Shaping a helical minibinder for a DUF2695 protein

A leucine in a loop was the most distinctive residue of this site, on the DUF2695 domain-containing protein from Ktedonospora formicarum. Both helices of a 71-residue minibinder gathered around it. Every structure and outcome described here was computed, and none was measured.

The target: MSNKVPPFLSQATFDVLFTWLQERCKERHTLSGVHYTCAHTFEHTQRWLEQNGLEADAYLAHLRAHHISCDCAILQRLTDWP

The starting binder: MQEQAQQQAQELARRYRRIMRALTRALKRLQAELQQAKKQGASEQEIEAIELKIRIVKFNIKNLEAEYAQQ

Structure prediction before any mutation:
Amino acid sequence: MSNKVPPFLSQATFDVLFTWLQERCKERHTLSGVHYTCAHTFEHTQRWLEQNGLEADAYLAHLRAHHISCDCAILQRLTDWP
Amino acid sequence: MQEQAQQQAQELARRYRRIMRALTRALKRLQAELQQAKKQGASEQEIEAIELKIRIVKFNIKNLEAEYAQQ
């Protein structure tokens, strides 16, 4: 459960968000590496949290406090989550 | 000596096999997970989450196959 960023969401909830972002950011496993399409904002994360009735502003502030600043940064930095 | 070109081709082949193996294993696991969830009467939300994961993996398998075929 515990990890480098203290959990704000349950692991189950975070897993759903993570998968949704993989689709929204068009995660591509290529021969040159893993690539994403991202506006370098939280546009998809914010939308998902709001659509699911979660505390979007609080969660995004939590992520920014840990130097995660956009949708693709979630995918790149938090892949260590079990 | 064309050693650099042969090394690059071998490296790409190793990368392709590694990534494809991981994607294929993930797909098999997710398909089994989906079938188990359906048998157990899992919620619509739970089923949709697994189906989304499957679509992402299938998309990546197809794209990787196409990319490698162009090498």

That leucine was the target's L31. From it, the binder's second helix ran past a strand carrying target H29 and T30 to a helix carrying target T19, Q22 and E23. Each trial made substitutions in the parent sequence, meaning the best binder so far, and was compared with it.

The first trial combined R15E and I19A. Binder R15 lay against target L31 and hydrogen bonded to its backbone, while I19 grazed target H29 and T30. Per the model, the pair probably impaired recognition of the target severely. No reliable bound structure emerged. Glutamate cannot donate a hydrogen bond as arginine does, which may have mattered, but the two effects could not be separated.

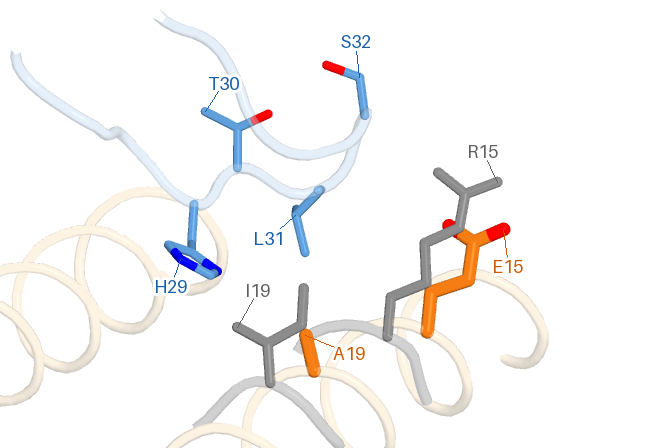
R15E and I19A near target H29 to S32, with old side chains gray, new ones orange and target residues blue. The close-ups each come from a single predicted structure, whose polar contacts are dashed; some don't hold up in repeat predictions, and the text doesn't count them.

Next came L12W, at another binder residue resting on target L31. When this substitution was made, predicted binding went down sharply. The binder could not be placed with confidence. Tryptophan is hydrophobic too, but its broad, rigid rings may not have fitted the space that leucine filled.

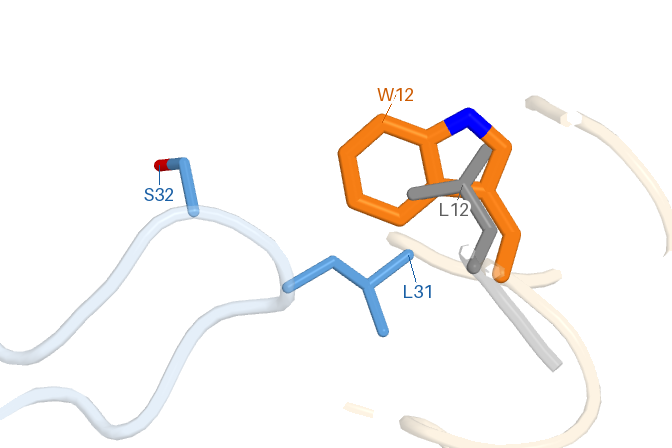
L12W beside target L31 and S32.

L64I altered a leucine on the second helix that sat against target T30 and L31. Predicted affinity was badly compromised, and the complex was left uncertain. Isoleucine has the same atoms as leucine but branches closer to the backbone, which changes its shape and suits a helix less well. Either difference could have disturbed the fit.

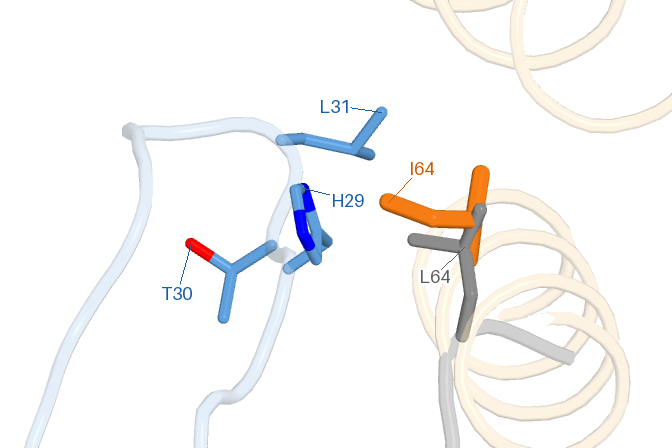
L64I beside target H29, T30 and L31.

K53L replaced a binder lysine that leaned on target T19. It left a much weaker binder in the prediction, with no dependable placement. Lysine offers a flexible carbon chain with a charged tip, and a shorter, branched, uncharged leucine apparently could not stand in for it.

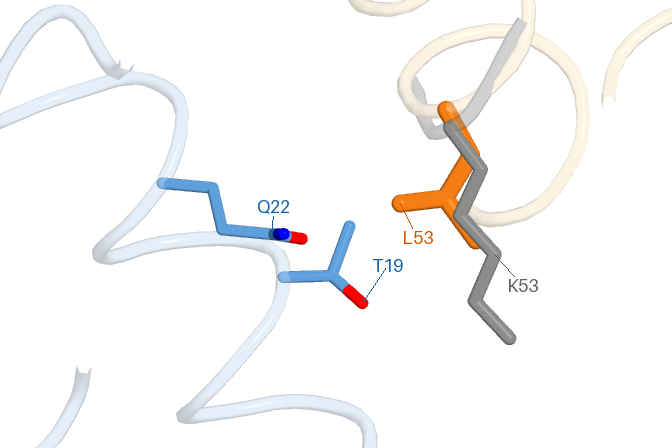
K53L laid onto the parent's pose, near target T19 and Q22.

The fifth trial paired Y16F with I19A. Binder Y16 touched target L31, and I19 was at the fringe of target H29 and T30. On this prediction, the pair would make binding far weaker. There were no trustworthy contacts to inspect. Phenylalanine keeps the ring and drops only the hydroxyl, so suspicion might fall on I19A, shared with the first trial, but neither substitution was tested alone.

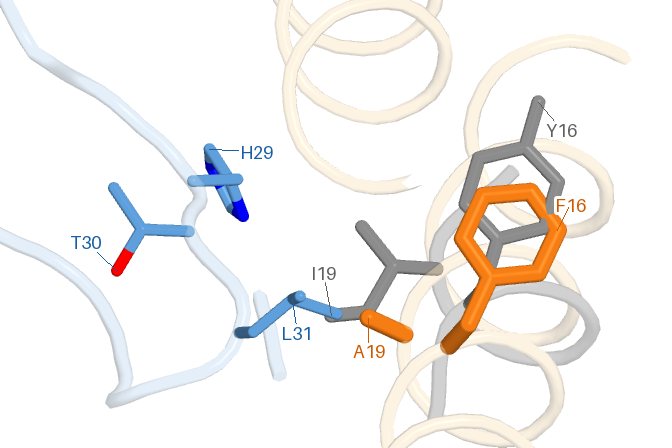
Y16F and I19A near target H29, T30 and L31.

I56T and Y68L followed. Binder I56 was nestled against target Q22 and E23, whereas Y68 only brushed target L31. With these substitutions, the modelled interaction was heavily undermined, and no clear arrangement remained. A smaller, more polar threonine may have covered the carbon portions of those target side chains poorly, though the lost ring at 68 could also have contributed.

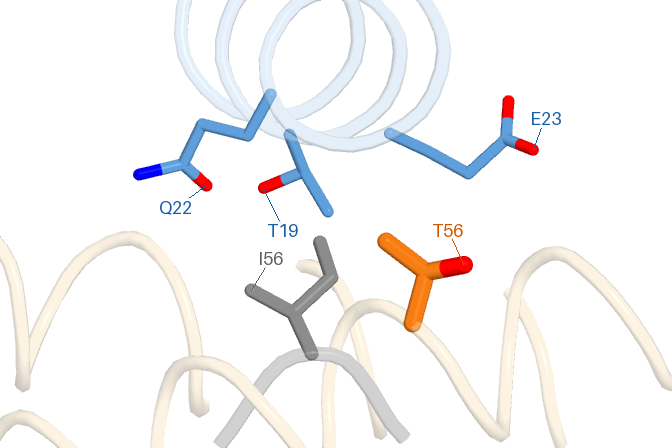
I56T beside target T19, Q22 and E23.

L64T and E67K changed two binder residues that met target T30 and L31, with E67 also hydrogen bonding to the L31 backbone. Per the model, they probably did great harm to recognition of the target. The binding geometry was unresolved. Threonine branches early, as isoleucine does, and lysine reverses the charge at 67 and cannot accept a hydrogen bond, so either might have been responsible.

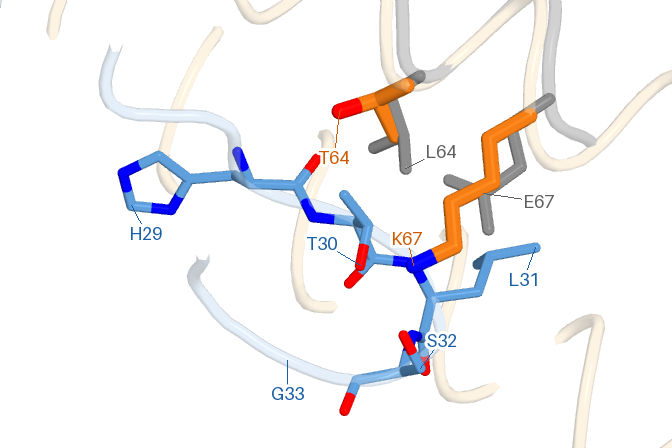
L64T and E67K laid onto the parent's pose, near target H29 to G33.

R15H returned to the arginine that contacted both the side chain and the backbone of target L31. With histidine there, computed binding fell steeply, and no convincing complex formed. Histidine can donate a hydrogen bond, but it is shorter and mostly uncharged, so reach or charge was probably what it lacked.

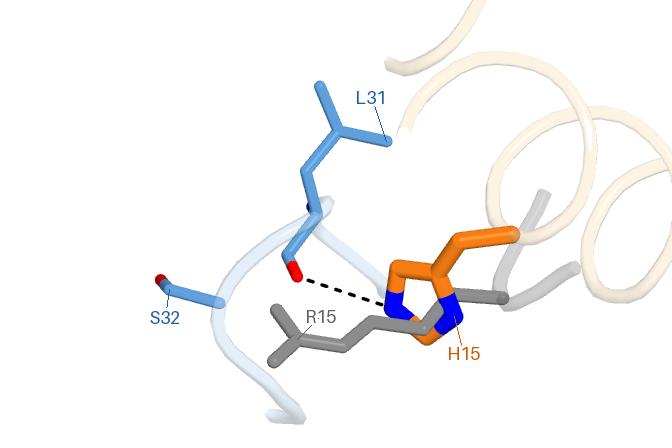
R15H beside target L31 and S32.

The ninth trial joined L12F, at a leucine touching target L31, to I19T, at the isoleucine skimming target H29 and T30. Predicted affinity was severely compromised, with the binder's position left in doubt. The result echoed L12W and was consistent with aromatic rings fitting poorly at 12, although the polar threonine at 19 clouded that reading.

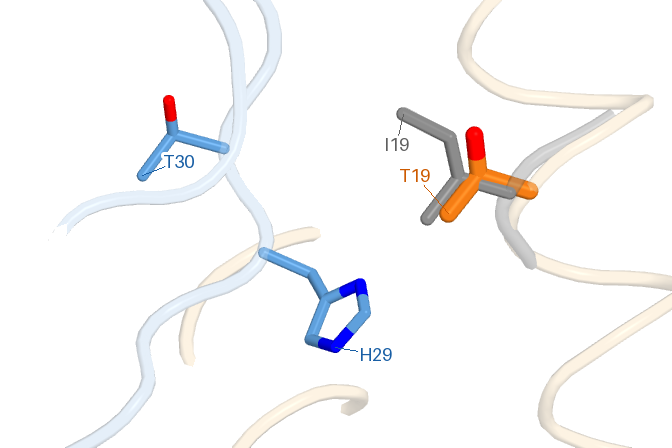
I19T laid onto the parent's pose, near target H29 and T30.

Then came L52I and E67D. Binder L52 rested on target T19 and E23, and E67 held target T30 and L31. The pair left a weaker binder in the model. Yet both new residues kept the old contacts, including the hydrogen bond from 67 to the target L31 backbone. Binder R55 even gained a salt bridge to target E23, and binder N63 met target R28 and hydrogen bonded to the H29 backbone. The contacts did not explain the decline.

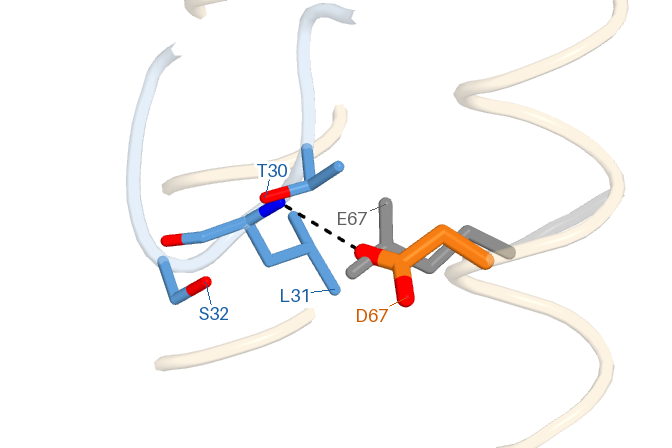
E67D beside target T30, L31 and S32.

E67I changed that same glutamate, the partner of target T30 and L31, on its own. On this prediction, it would make binding much weaker. No credible pose was found. An isoleucine side chain cannot hydrogen bond to the target backbone, which suggested that hydrophobic contact alone was insufficient here.

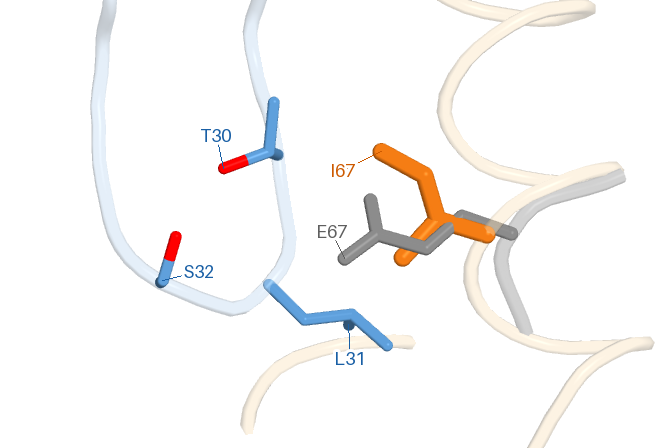
E67I laid onto the parent's pose, near target T30, L31 and S32.

R15M with E67D altered both binder residues that hydrogen bonded to the backbone of target L31. Due to the pair, the predicted interaction was deeply undermined, and the docking became unreliable. E67D had been compatible with a defined complex alongside L52I, which cast suspicion on R15M without isolating it. Methionine is long and flexible but lacks arginine's charge and hydrogen bond donors.

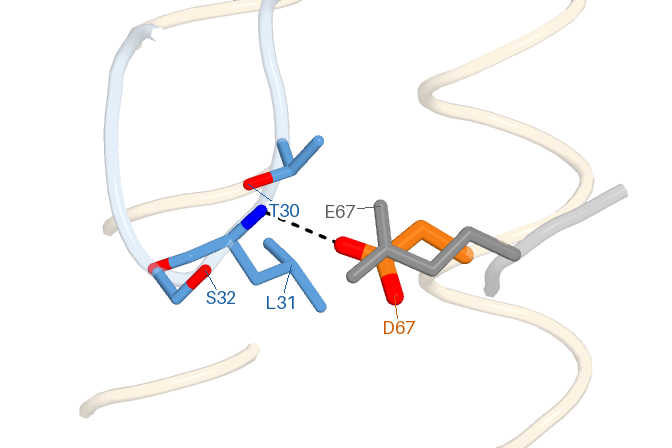
E67D beside target T30, L31 and S32.

The thirteenth trial made E33L in the binder's first helix and A42R in the loop between its helices. Neither original residue had a lasting contact with the target. Per the model, the pair probably enhanced recognition of the target. The new side chains made no lasting contact either, but binder A49 now lay against target V16. The effect was presumably indirect, perhaps a shift in how the helices sat, and neither substitution could be credited alone. Both were carried into the new parent sequence.

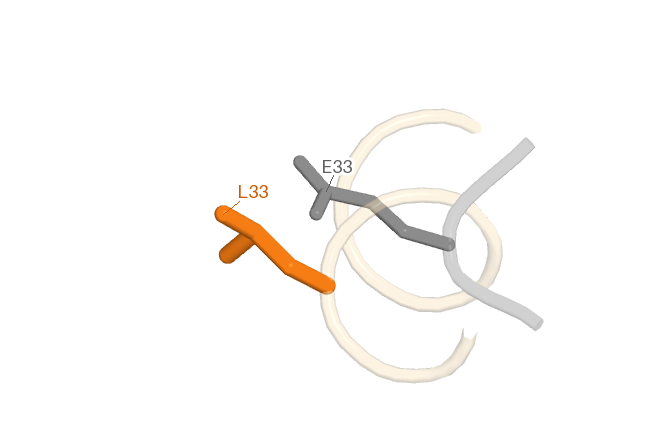
E33L, with no target residue close enough to be drawn.

In that parent, binder Q45 touched target V16 and hydrogen bonded to target N52, and the next substitution was Q45M. When it was made, predicted binding went up. Methionine kept the V16 contact and gave up the hydrogen bond. A nonpolar side chain probably suited the valine well enough to outweigh that loss, and Q45M joined the parent sequence.

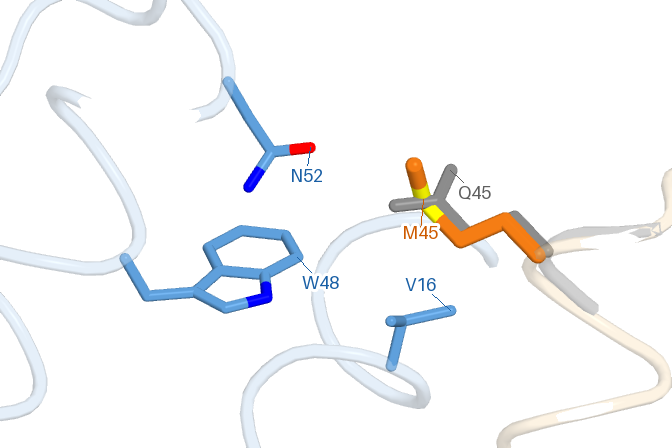
Q45M near target V16, W48 and N52.

I19V and Q35R were tried next. Binder I19 lightly touched target H29, T30 and L31, while Q35 had no consistent partner. Predicted affinity was essentially unaltered. Valine still grazed target H29 and T30, arginine found no regular contact, and binder V57 lost its contact with target W81. Position 19 seemed to tolerate a slightly smaller hydrophobic residue, but the parent sequence was kept.

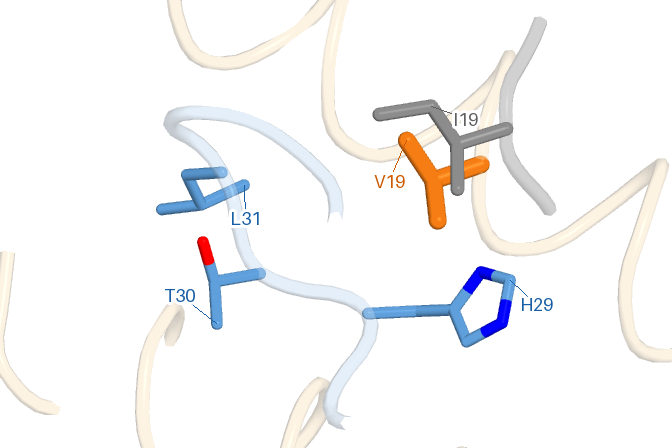
I19V near target H29, T30 and L31.

L64V and Q71E changed the leucine against target T30 and L31 and the binder's terminal glutamine, which also touched target L31. They left the binder weaker, as modelled. Valine contacted target H29 instead, and glutamate only skimmed L31. Binder I19 settled onto target L31, binder L30 reached target W81, and binder N63 hydrogen bonded to the target H29 backbone, evidently without compensating. Valine was another early-branching replacement for L64, though Q71E may have shared the blame.

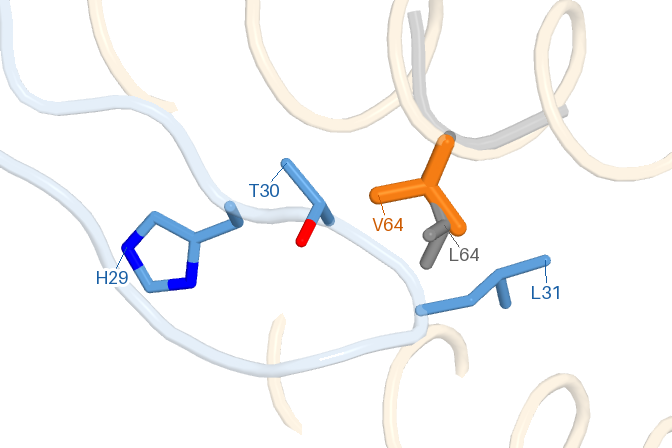
L64V beside target H29, T30 and L31.

A26S and A49G changed two binder alanines, A26 against target W81 and P82 and A49 against target V16. On this prediction, the pair would make binding far weaker. Serine made only glancing contact with W81 and P82, and glycine lost V16 and just brushed target T19. Small nonpolar methyl groups probably suited both spots, and glycine also tends to loosen a helix, but the effects were not separated.

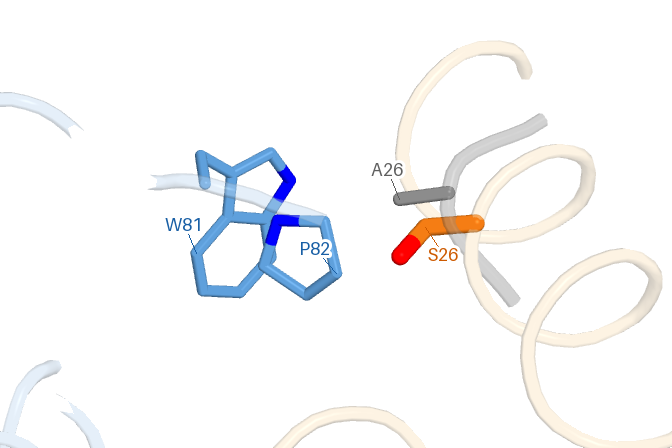
A26S beside target W81 and P82.

The best design overall came from the fourteenth trial and carried E33L, A42R and Q45M. It had a confidently modelled interface and was predicted to bind far better than the starting binder.

Its sequence: MQEQAQQQAQELARRYRRIMRALTRALKRLQALLQQAKKQGRSEMEIEAIELKIRIVKFNIKNLEAEYAQQ

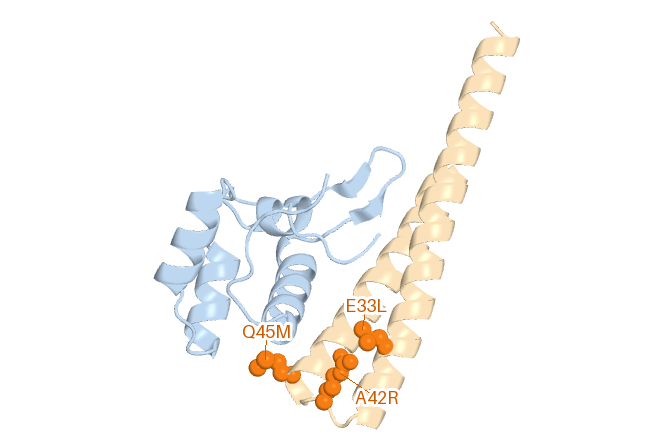
The final complex, with the target pale blue, the binder pale orange and side chains that differ from the start as orange spheres.

The predictions favored enclosing target L31 with binder L12, Y16, L64, Y68 and Q71, while R15 and E67 hydrogen bonded to its backbone. That meant leucine at 12 and 64, a long, positive donor at 15 and an acidic side chain at 67, preferably glutamate. Further along, binder N60 hydrogen bonded to the backbone of target E27 and H29, F59 covered target R28, and L52 and I56 lay against the target helix. Lysine was favored at 53, where it touched target T19 and, in the final design, formed a salt bridge with target D80.

Beyond that, the predictions favored nonpolar side chains, with binder M45 and A49 on target V16, and binder L23, A26 and V57 on target W81. They argued against aromatic rings at 12, early-branching residues at 64, and removing the charged side chains at 15, 53 or 67. With less certainty, because these changes came in pairs, they also discouraged alanine or threonine at 19, threonine at 56, serine at 26 and glycine at 49.